The target is TATA-box binding protein (TBP) from Candidatus Micrarchaeota.

Target sequence: MVKAKNPKKVSKSKPVAKESVKERGNSSLDNPKINIQNIVVSADLHATIDLYSLSKDVKAVDYEPEQFPGAIFRVPESKAIILFKNGKMICTGSKTEKEVKEVLDYVSKVVSKFVVSLN

Starting nanobody, numbered sequentially: QVQLVESGGGSVQAGGSLRLSCAASGVLFNILAEGWFRQAPGKQREFVAAILTSDGDTYYADSVKGRFTITRDNAKNTMYLQMDSLKPEDTAVYYCNAIRLLSSGRYRFYWGQGTQVTVSS

Modelled complex:
Amino acid sequence: MVKAKNPKKVSKSKPVAKESVKERGNSSLDNPKINIQNIVVSADLHATIDLYSLSKDVKAVDYEPEQFPGAIFRVPESKAIILFKNGKMICTGSKTEKEVKEVLDYVSKVVSKFVVSLN
Amino acid sequence: QVQLVESGGGSVQAGGSLRLSCAASGVLFNILAEGWFRQAPGKQREFVAAILTSDGDTYYADSVKGRFTITRDNAKNTMYLQMDSLKPEDTAVYYCNAIRLLSSGRYRFYWGQGTQVTVSS
């Protein structure tokens, strides 16, 4: 089984809300309540993936190349994971960095058996 | 729901260029990706290009890399396919599509009606 090199290379799309937060503490107007609604992450597994075998063996994965060239992981709670044959992926719908890490770890483990080559 | 309308098809000589448009209307939230497919007479429909709405990253079939460019104008809800250095082998009906995320990780594909591209020798 070939392991993906640099499976955690995360091309971060910056969380929109977090970069505007100021830590002043001088008045209530300087301390707004922040509720992160969505984190979008792009990542690269640096591997070529057999999407067909992945989708055949993993129930939560759809791959219909006549409709879309990437595999789509069905994930609950309004999350979506898209994975392409070249190892590039997008994860949307996470609300914390911990959730992002958990999703990326999950994808790396599931995909590892279907790596055709490392890049 | 989501309506997709292609335009910009036509006839051109080999080496020429065309630009296809795909205008989207209807319920446009949670579109994950948009793309182009083509179907030549007697062949199965094949992937041409895709663009992700999340970061604008693009993907191309090997047969069109370096010749075709997919872009999107978010203000107009319109996707474009710039087709340069056209070859007779690019002759096909071109379809745009979109993937919309529904609740609980479900999704739906939407398709346009197609636009004819003809490239003569």

Every structure here is computed, and so is every verdict on binding; nothing is measured.

## Mutant 1

We begin with L52I+I99N+Y107R. The binder's L52 rests on target F84 and I90, its I99 on F68 and I72, and its Y107 on I72 and D62, hydrogen-bonding to the latter. We flag this one as probably far looser than the parent sequence, our best design so far. No reliable pose emerges, so contacts cannot tell us why.

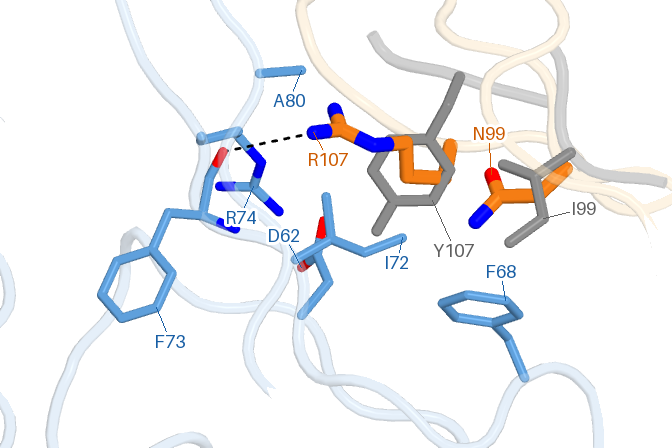
Y107R and I99N near target D62, F68, I72 and R74, with old side chains gray, new ones orange and target residues blue. The close-ups each come from a single predicted structure, whose polar contacts are dashed; a bond that most other predictions lack is treated as absent in the text.

## Mutant 2

Now take L52M alone, at the CDR2 position touching target F84 and I90. With it in place, predicted binding is about the same, and the parent sequence stays. Methionine also reaches target I82, and binder S103 gains a backbone hydrogen bond to target S78. Extra contacts, it seems, need not bring a benefit.

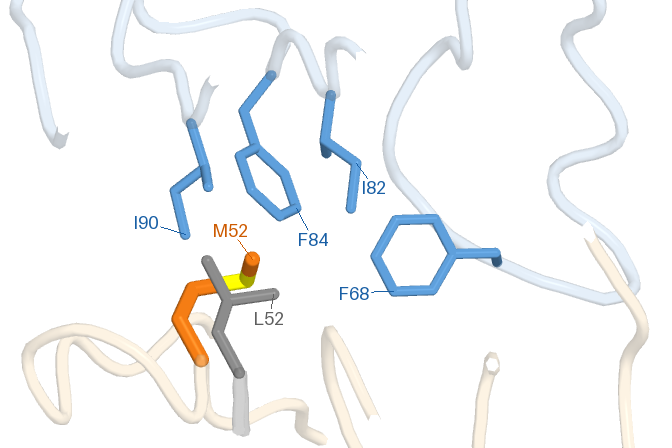
L52M beside target F68, I82, F84 and I90.

## Mutant 3

In CDR3, I99L changes a residue lying against target F68 and I72. The prediction is an improvement, and we carry it forward. Leucine keeps both partners, while binder F109 gains target I72 and binder W111 loses its hydrogen bond to target Q67. Moving the branch away from the backbone may fit this hydrophobic patch better.

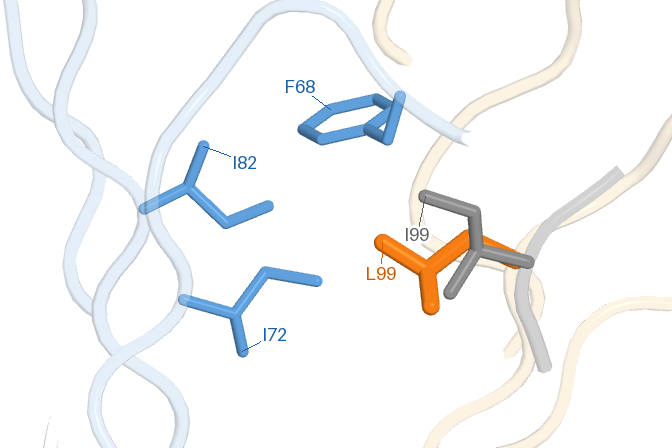
I99L beside target F68, I72 and I82.

## Mutant 4

S54L+D55N alters two CDR2 residues that only graze the target, S54 at V40 and I90, and D55 at S42 and I90. This binder is predicted to outperform the parent sequence, and replaces it. L54 settles against target V40, I90 and T92, N55 meets target V10 and I90, and the W111 hydrogen bond returns. Covering more hydrophobic surface plausibly helps, though removing a charge could matter too.

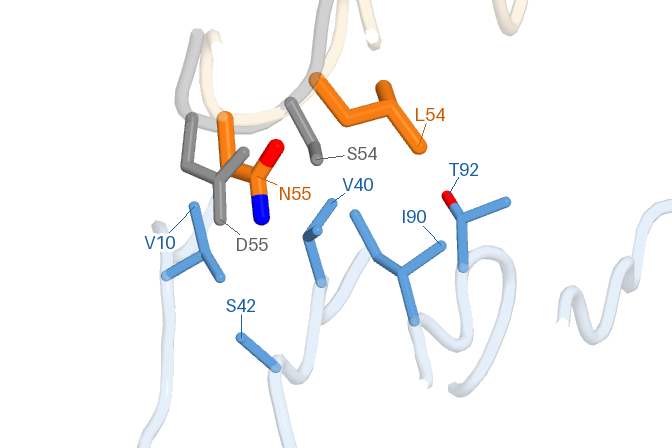
S54L and D55N among target V10, V40, S42, I90 and T92.

## Mutant 5

Let's look at L102F, at a CDR3 position with no lasting target contact. The predicted call is reduced binding, so leucine stays. Phenylalanine finds no steady partner either. Binder S103 gains a backbone hydrogen bond to target S78, while binder L54 leaves target I90, so the cost may be indirect.

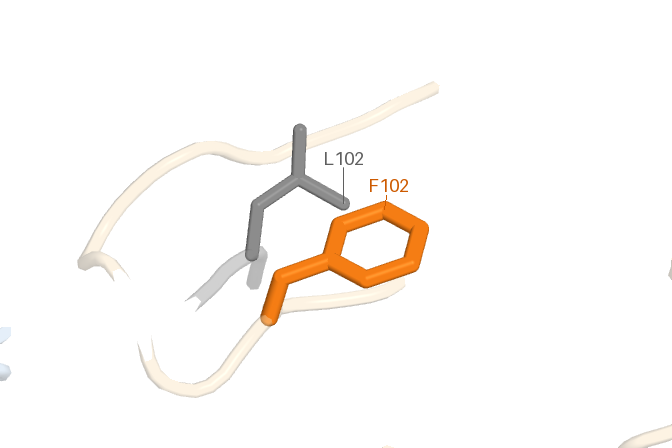
L102F, with no target residue near enough to draw.

## Mutant 6

Next is L32I+Y107Q. In CDR1, L32 touches target I82; in CDR3, Y107 touches target D62, I72 and R74. We flag the pair as far looser in prediction, and keep neither. I32 only brushes I82, while Q107 retains I72 and the D62 hydrogen bond. Binder F109 loses I72, and binder R106 comes close to target R74. Poorer packing and repulsion between positive charges may both contribute.

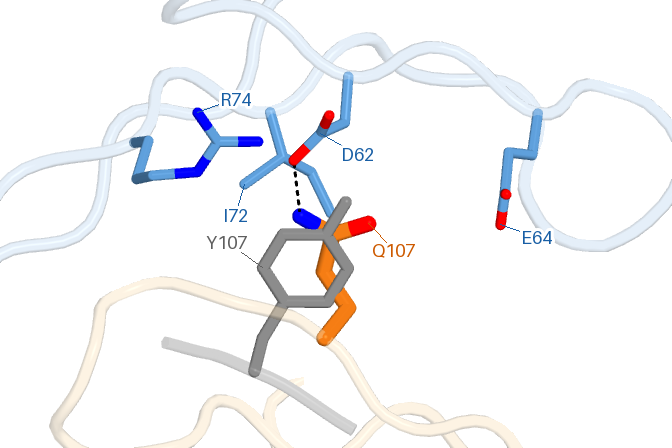
Y107Q beside target D62, E64, I72 and R74.

## Mutant 7

L32Q+L52T+L101I spans all three CDRs. Beforehand, L32 contacts target I82, L52 target F84 and I90, and L101 target A80. With these in place, the binder is expected to bind better, and all three go forward.

Those contacts survive, and Q32 adds target T92. Binder D57 forms a salt bridge with target K88, binder L54 trades target I90 and T92 for V41 and S42, and binder N55 leaves I90. A reseated CDR2 may explain the gain, but we cannot credit any one substitution.

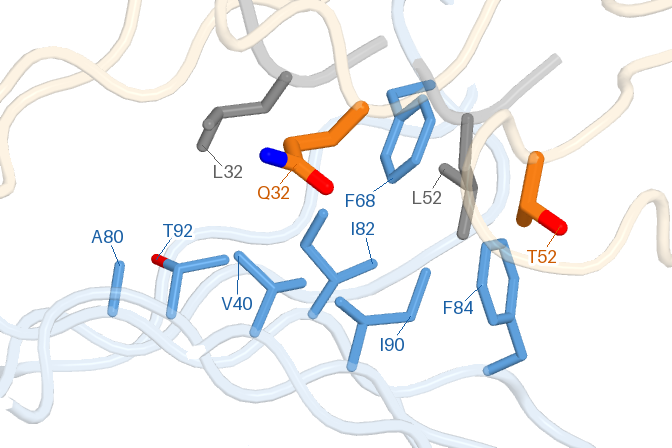
L32Q and L52T near target I82, F84, I90 and T92.

## Mutant 8

Consider N97Y+L99I+F109L, all in CDR3. N97 hydrogen-bonds to the backbone of target Q67, L99 sits against target F68, I72 and I82, and F109 covers target Q67, F68 and I72. The prediction is a severe impairment, and the parent sequence stands. The pose is too uncertain to interpret, though a bulky tyrosine might struggle to replace asparagine's short hydrogen-bonding side chain.

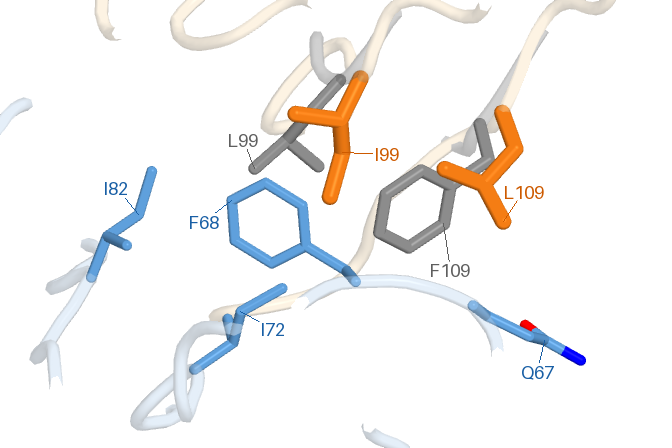
L99I and F109L near target Q67, F68, I72 and I82.

## Mutant 9

L99G+Y107K replaces the leucine on target F68, I72 and I82 and the tyrosine on target D62 and I72. As modelled, this binder underperforms the parent sequence and is dropped. K107 makes a salt bridge with D62, but G99 scarcely reaches F68. Binder I101 shifts from target A80 onto F68 and I72, and binder L54 leaves target V41 and S42 for I90. The new charge pair apparently cannot repay the lost packing.

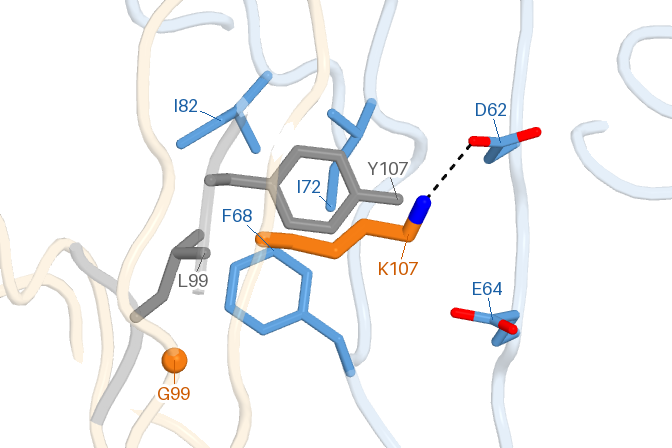
L99G and Y107K near target D62, F68, I72 and I82.

## Mutant 10

In L99S+F109I, both old residues touch target F68 and I72, with L99 also on I82 and F109 on Q67. We flag it as much looser by computation and move on. S99 holds only F68, and I109 skims Q67 and F68. Nearby CDR3 contacts rearrange, and binder L54 again loses target V41 and S42. Thinner cover over the hydrophobic patch is a likely cause.

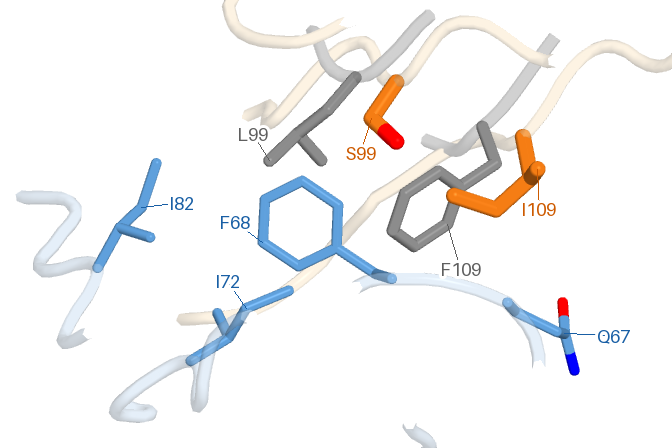
L99S and F109I beside target Q67, F68, I72 and I82.

## Mutant 11

D57W+F109A changes the CDR2 aspartate paired with target K88 and the ring on target Q67, F68 and I72. With both in place, predicted binding is far worse, so neither stays. W57 spreads over target S42, K88, M89 and I90, but cannot form the salt bridge. A109 keeps only Q67, and binder L54 and L99 also lose packing. Any of these losses could outweigh the tryptophan's added surface.

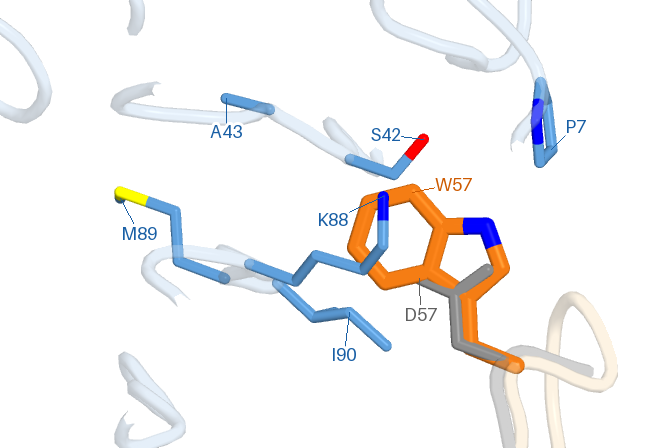
D57W near target S42, K88, M89 and I90, with the old binder laid onto the new pose.

## Mutant 12

We turn to N55M+S104Y. N55 lightly touches target S42, and S104, in CDR3, has a backbone hydrogen bond to target S78. The computed result is a large impairment, leaving the parent sequence unchanged. M55 leans on S42, but Y104 loses the hydrogen bond. Binder Q32 comes off target I82, and binder L54 off target V41 and S42, suggesting that the larger side chains disturb the fit.

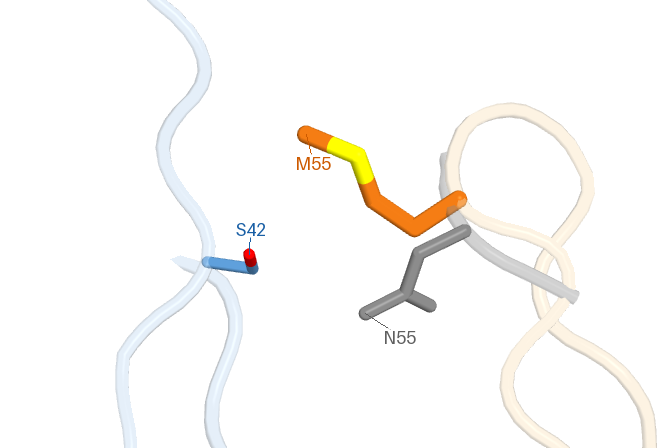
N55M beside target S42.

## Mutant 13

Now comes F29D+S103P+S104G. F29, in CDR1, has no stable partner; S103 grazes target S78, and S104 hydrogen-bonds to it. This binder is predicted to perform like the parent sequence, which we retain. D29 and P103 make no steady contact, and G104 only brushes S78. That hydrogen bond therefore looks dispensable, at least in this combination.

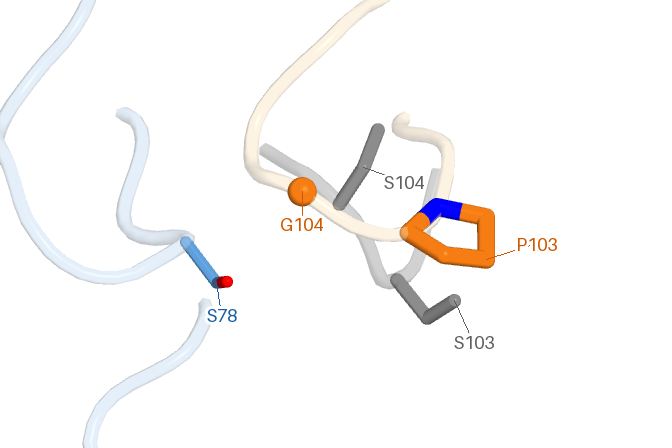
S103P and S104G beside target S78.

## Mutant 14

Let's look at N30G+F109I. N30, in CDR1, just reaches target N38, while F109 lies on target Q67, F68 and I72. The predicted call is enhanced binding, giving us a new parent sequence.

G30 has no steady contact, I109 keeps only Q67, and binder I101 adds target I82. These contacts do not readily explain the gain; perhaps glycine lets CDR1 relax. Since F109I also appears in mutant 10, L99S becomes the likelier source of that loss.

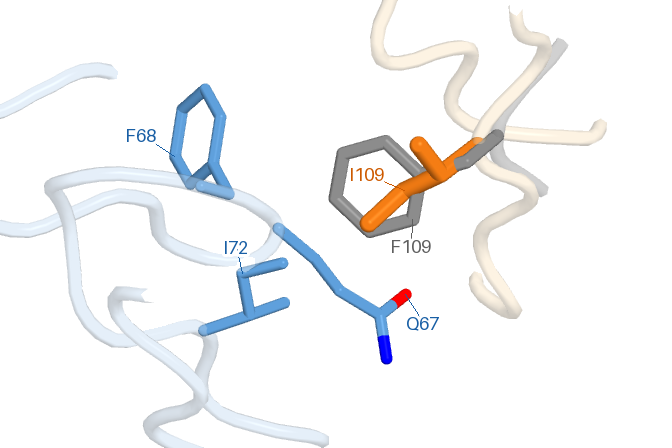
F109I beside target Q67, F68 and I72.

## Mutant 15

D57P+N97K changes two polar links: the salt bridge to target K88 and the hydrogen bond to the backbone of target Q67. The prediction is a heavy impairment, and we keep neither. Without a dependable pose, we can only suspect that losing those links, or constraining the backbone with proline, is responsible.

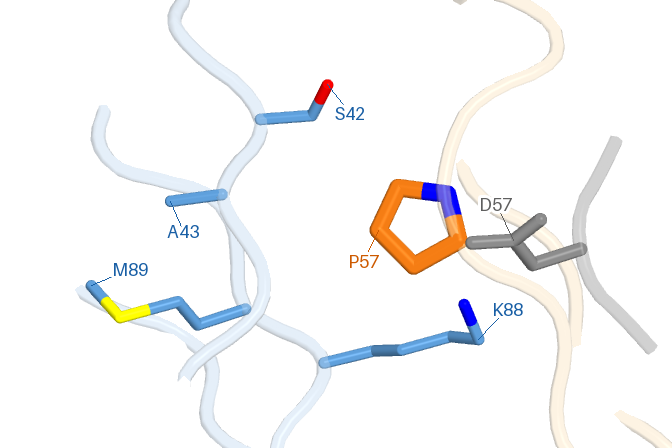
D57P near target S42, A43, K88 and M89.

## Mutant 16

Next comes N55M+S104A. In the current parent sequence, N55 hydrogen-bonds to target S42, and S104 to target S78. The mutant is expected to underperform, so we set it aside. Both bonds disappear, and binder L54 loses target V41 and S42. Mutant 12 shares both the methionine and that L54 loss, which points toward N55M, although it is never tested alone.

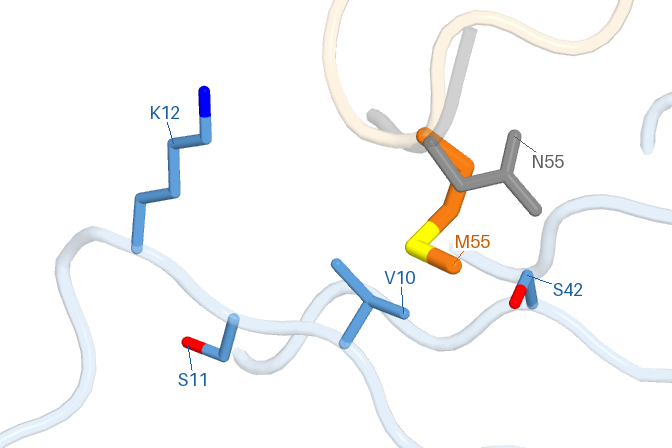
N55M near target V10, S11, K12 and S42.

## Mutant 17

Y107H replaces the tyrosine that rests on target D62 and I72 and hydrogen-bonds to D62. We flag it as indistinguishable from the parent sequence in predicted binding, and tyrosine stays. Histidine keeps the packing without the hydrogen bond, suggesting that a ring may be enough here.

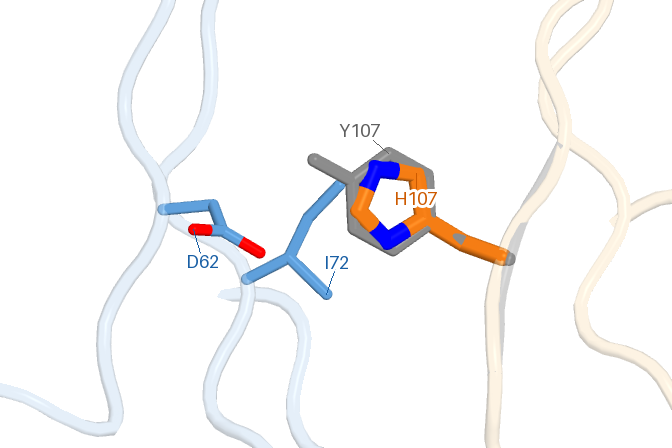
Y107H beside target D62 and I72.

## What the predictions favor

The best design is mutant 14, carrying N30G+L32Q+L52T+S54L+D55N+I99L+L101I+F109I. It is predicted to bind far better than the start, with a confidently modelled interface.

Final sequence: QVQLVESGGGSVQAGGSLRLSCAASGVLFGIQAEGWFRQAPGKQREFVAAITTLNGDTYYADSVKGRFTITRDNAKNTMYLQMDSLKPEDTAVYYCNALRILSSGRYRIYWGQGTQVTVSS

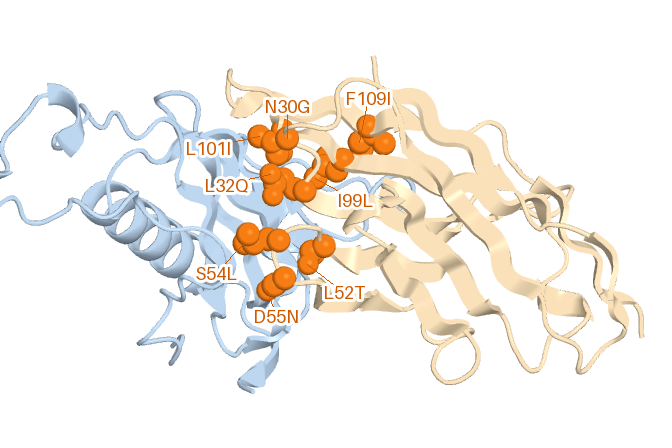
The final complex, with the target pale blue, the binder pale orange and side chains that differ from the start as orange spheres.

So what does this target want? The predictions favor hydrophobic cover over its F68, I72, A80 and I82, supplied by binder L99, I101 and A33. Leucine at 99 is the only gain traced to a single substitution. Around that patch, binder F37, F47, A50, I109 and W111 meet the target's E66 to P69 loop, binder Q32 reaches target I82 and T92, and either tyrosine or histidine serves at 107.

In CDR2, the favored arrangement has T52 and Y59 on target F84, hydrophobic L54 along target V40 to S42, polar N55 at target S42, and acidic D57 opposite target K88. In CDR3, asparagine at 97 holds the backbone of target Q67.

The predictions disfavor phenylalanine at binder position 102 and, with the caution due to combined substitutions, glycine or small polar residues at 99, methionine at 55, and replacing D57 or N97. Watch the neighbors too, because a new contact often arrives with a loss elsewhere.